Designing a nanobody against a DUF1059 protein

A helical methionine stands out at this binding site, its flexible, nonpolar side chain meeting both CDR1 and CDR2 of the starting nanobody. It belongs to the target, a DUF1059 domain-containing protein from Acidobacteriota. All structures and binding effects here are predicted, and none has been measured.

Target sequence: MLCFMRRFTMARVLYCNDLVPGCTFEARGDSDEEILAEFADHVSTAHGMANISDGVMEMVCKAIHEEVRVRSRAAGA

Starting nanobody: QVQLQESGGGLVQPGGSLRLSCAASGSVSSIFLMGWYRQPPGKQREWVATIDTRGSTVYADSVKGRFAISRDNAKNTVYLQMNDLKPEDTAVYYCNADMLGGESWGQGTQVTVSS

Numbering runs sequentially along each chain and follows no antibody scheme. Every step mutates the binder, starting from the best design so far.

Step 1 is Ser56→Thr + Leu100→Thr. Ser56 in CDR2 hydrogen-bonds to target Lys62, and Leu100 in CDR3 rests against target His47. Predicted binding improves over the starting design, and both mutations are kept. Thr56 lies against target Met59 and Lys62, while Thr100 only grazes target His47. The added methyl at 56 may outweigh the loss of hydrogen bonds from binder positions 56 and 57 to that lysine, though either mutation could be responsible.

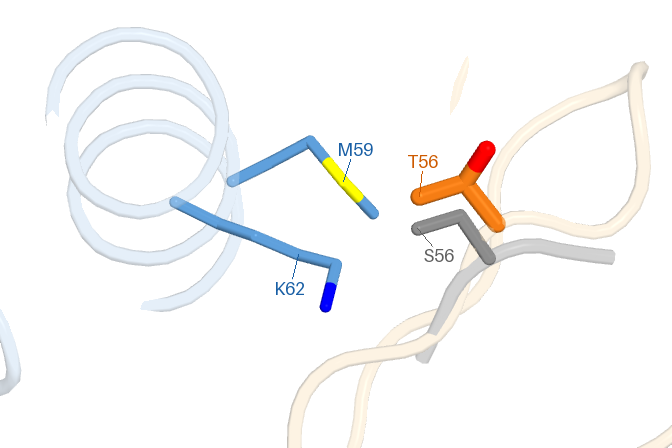
Ser56→Thr beside target Met59 and Lys62, with the old side chain gray, the new one orange and target residues blue. The close-ups each come from a single predicted structure, whose polar contacts are dashed; the description keeps to bonds found in a majority of the models.

Step 2 is Gly101→Tyr + Glu103→Arg. Gly101 shares a backbone hydrogen bond with target His47, and Glu103 brushes target Ser53. The pair probably impairs binding and is dropped. Tyr101 leans on target His47 and Gly48, and the backbone bonding shifts to binder Thr100 and Gly102. A rearranged loop or the reversed charge could be the cost.

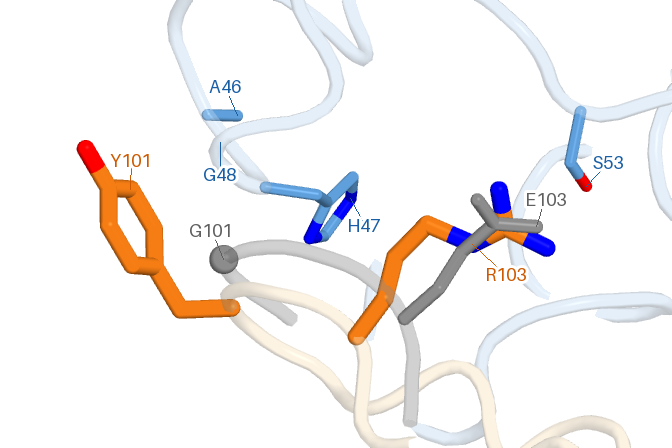
Gly101→Tyr + Glu103→Arg with target Ala46, His47, Gly48 and Ser53.

Step 3 is Asp98→Phe + Thr100→Val. Asp98 hydrogen-bonds to target Ser53 and touches target Val56, while Thr100 skims target His47. In this binder, the pair is a predicted setback and is discarded. Phe98 reaches target Met49 and Val56, but binder Phe32 and Leu33 both lose target Leu19. Perhaps the ring gains too little to repay that, even with new hydrogen bonds elsewhere.

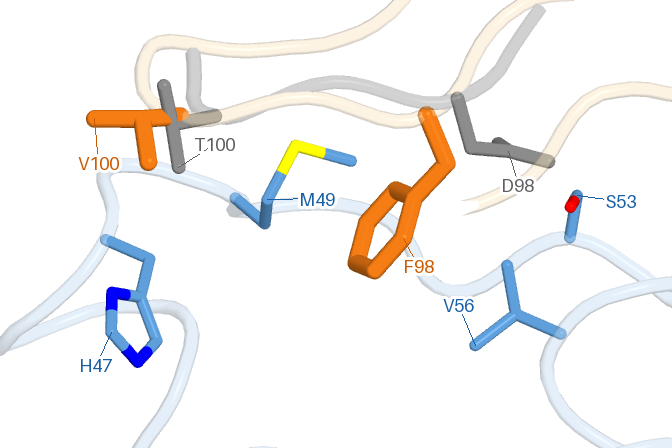
Asp98→Phe + Thr100→Val with target His47, Met49, Ser53 and Val56.

Step 4 is Asp52→Ser + Asp98→Trp. Asp52 sits against target Met59, and Asp98 meets target Ser53 and Val56. With these mutations the modelled complex strengthens, so both carry forward. Ser52 keeps the methionine contact. Trp98 spreads across target Val20, Phe39, Val43, Met49 and Val56 and hydrogen-bonds to the backbone of target Asn51. An indole plausibly suits this nonpolar pocket, reaching further than phenylalanine and offering an NH donor. Removing the charge at 52 may help too.

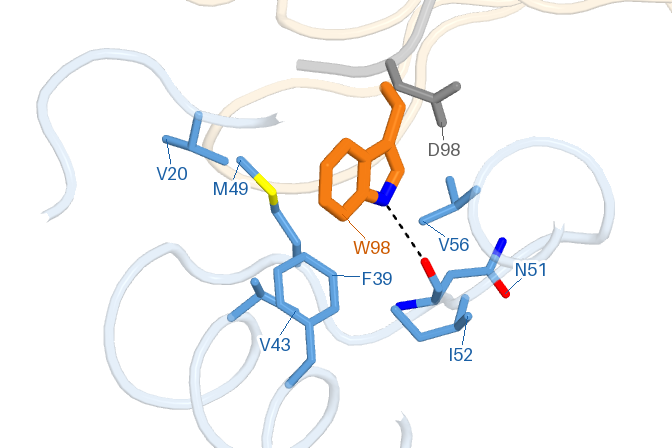
Asp98→Trp among target Val20, Phe39, Val43, Met49, Asn51, Ile52 and Val56.

Step 5 is Leu33→Phe + Glu103→Gln. Leu33 in CDR1 contacts target Val56 and Met59, and Glu103 now hydrogen-bonds to target Asn51 and Ser53. Relative to the best design so far, the pair is likely very detrimental to binding and is rejected. No reliable bound arrangement emerges, so crowding by the larger ring is only a guess.

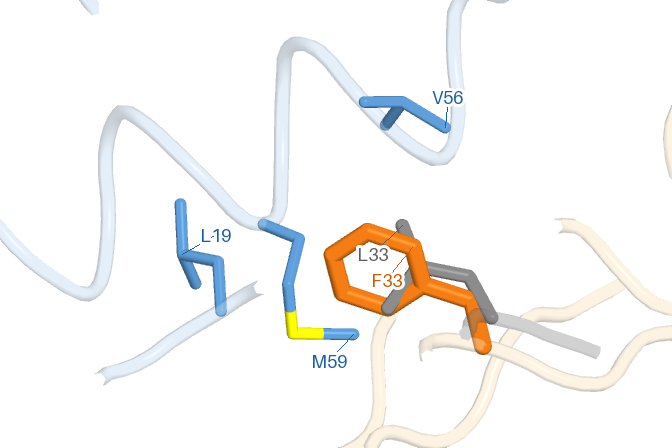
Leu33→Phe near target Leu19, Val56 and Met59.

Step 6 is Val58→Ala + Gly101→Asn. Binder Val58 nestles against target Glu58, Met59 and Lys62, while Gly101 bonds to the backbone of target His47. The variant's affinity is estimated to be lower, and it is set aside. Asn101 preserves the backbone bond, but Ala58 hardly reaches the helix, and binder Ser52 and Thr56 also lose contacts there. The shorter side chain probably loosens this patch.

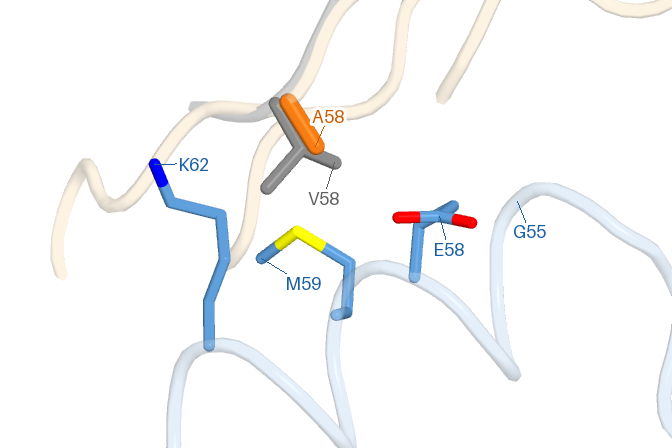
Val58→Ala opposite target Gly55, Glu58, Met59 and Lys62.

Step 7 is Phe32→Val + Ser52→Trp. Phe32 covers target Val20, Pro21 and Met49, and Ser52 touches target Met59. Predicted binding deteriorates sharply, and neither mutation stays. The binder cannot be placed with confidence, leaving no contacts to interpret. Losing the ring at 32 or forcing bulk into 52 could each be to blame.

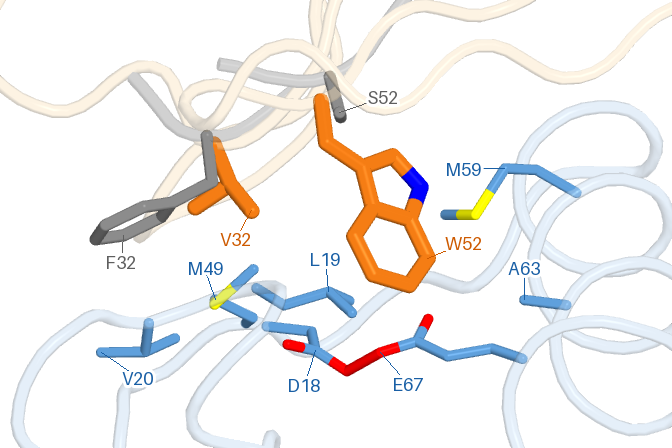
Phe32→Val + Ser52→Trp with target residues including Leu19, Val20, Met49 and Met59.

Step 8 is Phe32→Leu + Glu103→His. It replaces the ring on target Val20, Pro21 and Met49 and the acid bonded to target Asn51 and Ser53. This probably impairs binding severely and is dropped. Leu32 trades target Pro21 for Leu19, His103 engages target Asn51 without the serine bond, and binder Gly101 loses its backbone bond. The ring, the charge or both may matter more than the contacts gained elsewhere.

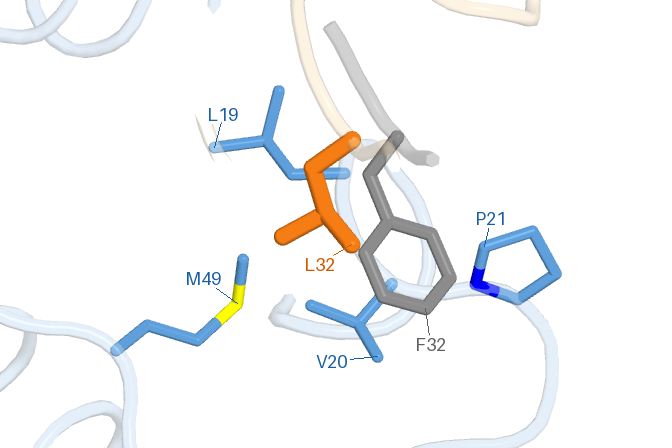
Phe32→Leu against target Leu19, Val20, Pro21 and Met49.

Step 9 is Thr50→Ile + Gly101→Ala. Thr50 lies against target Gly55 and Met59, and Gly101 holds the backbone of target His47. Introduced together, they are a major predicted setback and are discarded. Ile50 adds target Val56, but Ala101 has no stable contact, and binder Tyr37 loses its bond to the backbone of target Gly55. The extra packing seems a poor exchange for those hydrogen bonds.

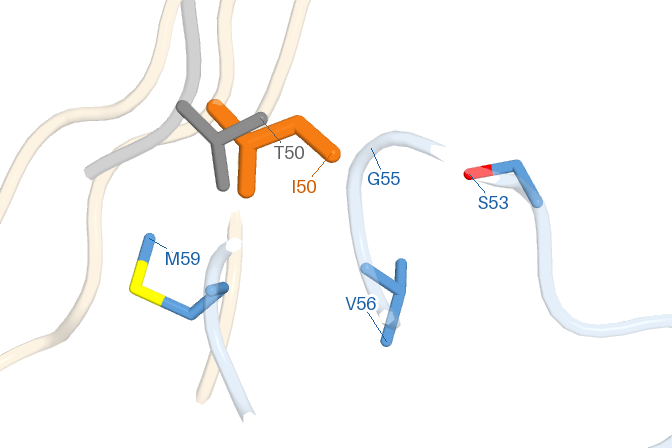
Thr50→Ile beside target Ser53, Gly55, Val56 and Met59.

Step 10 is Thr50→Val + Gly101→Val, changing the same partners of target Gly55, Met59 and His47. The modelled complex weakens greatly as a result, so the pair is rejected. Val50 keeps threonine's contacts, Val101 merely brushes the histidine, and binder Tyr37 again loses its bond to target Gly55. Valine is about threonine's size, so the hydroxyl may matter, but both steps also remove Gly101.

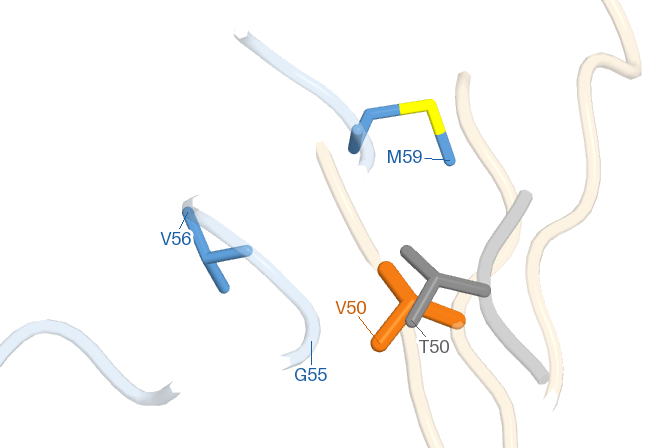
Thr50→Val beside target Gly55, Val56 and Met59.

Step 11 is Thr56→Leu + Met99→Trp. Thr56 contacts target Met59 and Lys62, while Met99 grazes target Met49. The pair is likely detrimental to binding and is not kept. Both larger side chains retain the old contacts, but binder Gly101 loses its bond to target His47. Bulk at 99 may disturb CDR3 while burying little more of the target.

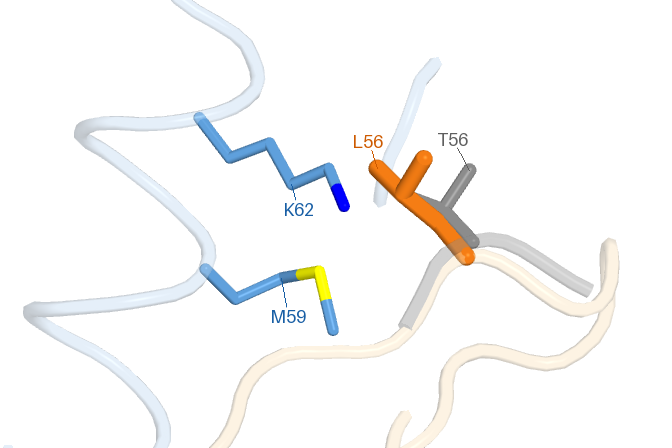
Thr56→Leu next to target Met59 and Lys62.

Step 12 is Ile51→Leu + Gly101→Asp. Ile51 scarcely reaches target Met59, and Gly101 bonds to target His47. This variant's estimated affinity is far below that of the best design so far, which stands. Both contacts persist, while binder Arg54 loses its salt bridge to target Asp18 but still touches it. The contacts do not readily explain so large a drop.

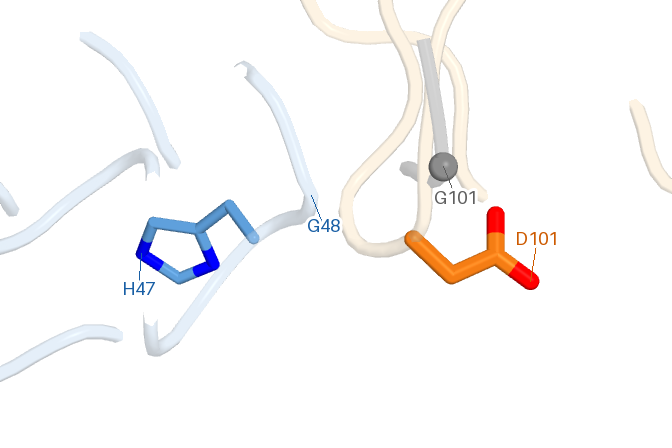
Gly101→Asp alongside target His47 and Gly48.

Step 13 is Leu33→Tyr + Val58→Glu. Leu33 meets target Val56 and Met59, and Val58 meets target Glu58, Met59 and Lys62. Computed binding deteriorates steeply, and the pair is dropped. There is no trustworthy model of the complex. Tyrosine may be too large, and the new acid may repel the target's own Glu58.

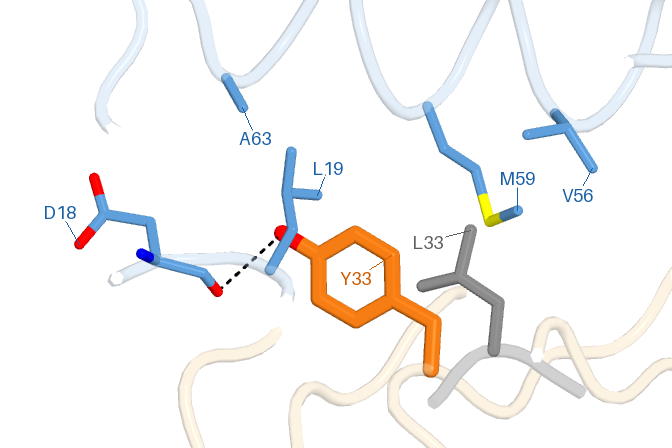
Leu33→Tyr near target Asp18, Leu19, Val56, Met59 and Ala63.

Step 14 is Leu33→Trp + Trp98→Ile. Leu33 rests on target Val56 and Met59, and Trp98 occupies the pocket around target Phe39 and Val43. The combination probably damages binding badly and is discarded. Again the binder's placement is uncertain. Plausibly it adds bulk where room is short while leaving the pocket underfilled.

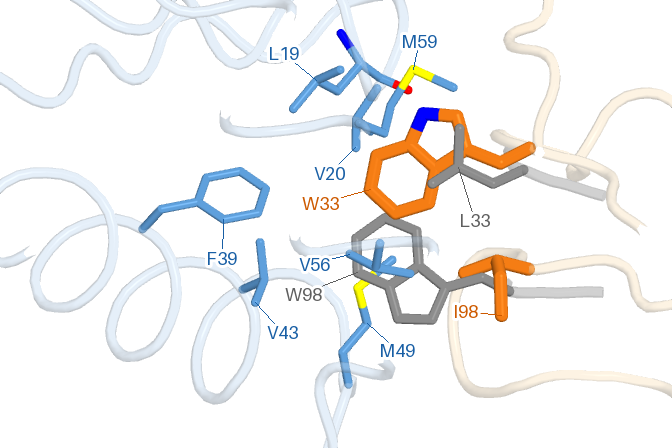
Leu33→Trp + Trp98→Ile with target residues including Phe39, Val43, Met49, Val56 and Met59.

Step 15 is Thr56→Pro + Glu103→Asp. Thr56 touches target Met59 and Lys62, and Glu103 bonds to target Asn51 and Ser53. In this binder, the pair is a predicted improvement and is kept. Pro56 rests on the lysine, and Asp103 both touches and hydrogen-bonds to the asparagine. Binder Arg54 loses its salt bridge but gains a bond to target Asn17 and contact with target Pro21. Proline may stiffen CDR2, and the shorter acid may fit more snugly.

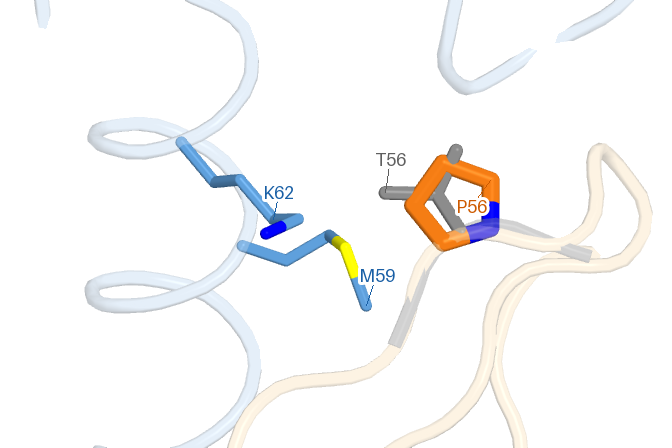
Thr56→Pro next to target Met59 and Lys62.

Step 16 is Phe32→Ile + Trp98→Phe. Phe32 covers target Val20, Pro21 and Met49, while Trp98 fills the pocket and bonds to target Asn51. These mutations greatly weaken the modelled complex and are rejected. Ile32 meets only target Leu19 and Val20, and Phe98 loses target Phe39, Val43 and the hydrogen bond. Smaller side chains probably leave this nonpolar surface poorly covered.

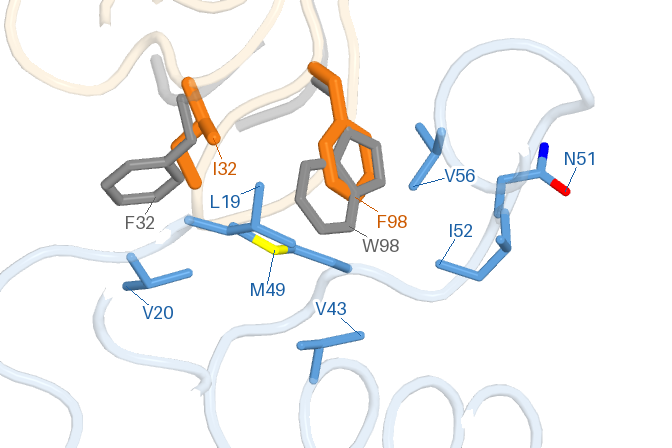
Phe32→Ile + Trp98→Phe with target residues including Val20, Val43, Met49, Asn51 and Val56.

Step 17 is Thr100→Val + Gly101→Leu. Thr100 skims target His47 and Met49, and Gly101 bonds to that histidine's backbone. The pair is likely harmful to binding and is dropped. Both positions keep their contacts, though binder Arg54 leaves target Pro21, which explains little. Since every replacement of Gly101 belongs to a losing pair, with or without the bond, glycine's backbone freedom may be what counts.

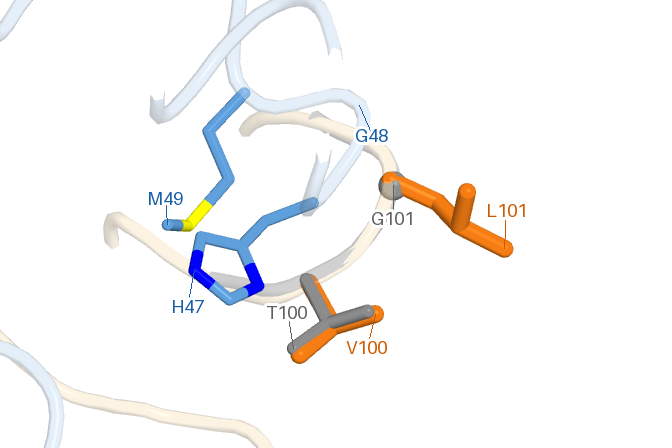
Thr100→Val + Gly101→Leu alongside target His47, Gly48 and Met49.

The best design overall comes from step 15 and is predicted to bind far better than the start, with a confidently modelled interface. It carries Asp52→Ser + Ser56→Pro + Asp98→Trp + Leu100→Thr + Glu103→Asp.

Final nanobody: QVQLQESGGGLVQPGGSLRLSCAASGSVSSIFLMGWYRQPPGKQREWVATISTRGPTVYADSVKGRFAISRDNAKNTVYLQMNDLKPEDTAVYYCNAWMTGGDSWGQGTQVTVSS

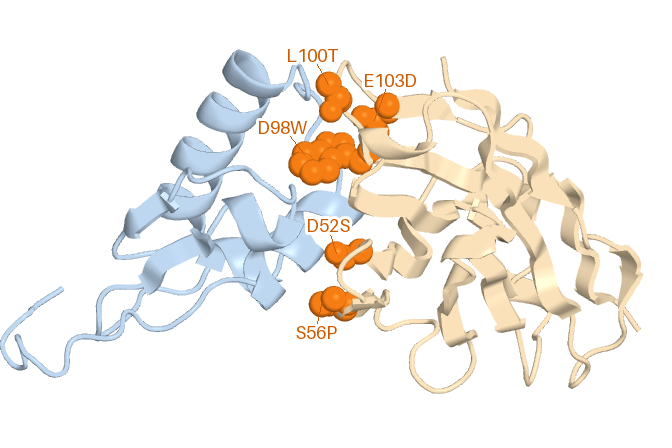
The whole final complex, with the target pale blue, the binder pale orange and side chains that differ from the start as orange spheres.

Because mutations come in pairs, preferences at single positions remain inferences. The predictions favor a nonpolar core, with tryptophan at binder position 98 reaching target Phe39, Val43, Met49 and Val56, and phenylalanine at 32 covering target Val20, Pro21 and Met49. Along the helix bearing target Met59 and Lys62, they favor modest, uncharged binder side chains: Leu33, Thr50, Ser52, Pro56 and Val58.

Around that core, they favor hydrogen bonds from binder Gly101 to the backbone of target His47 and from binder Asp103 to target Asn51. Binder Tyr37, Trp47 and Arg54 also support the interface, though no step mutates them. The changes to avoid, by these predictions, are aromatic rings at 33, smaller side chains at 32 or 98, alanine or an acid at 58, purely nonpolar replacements at 50, loss of the acid at 103, and giving up the glycine at 101.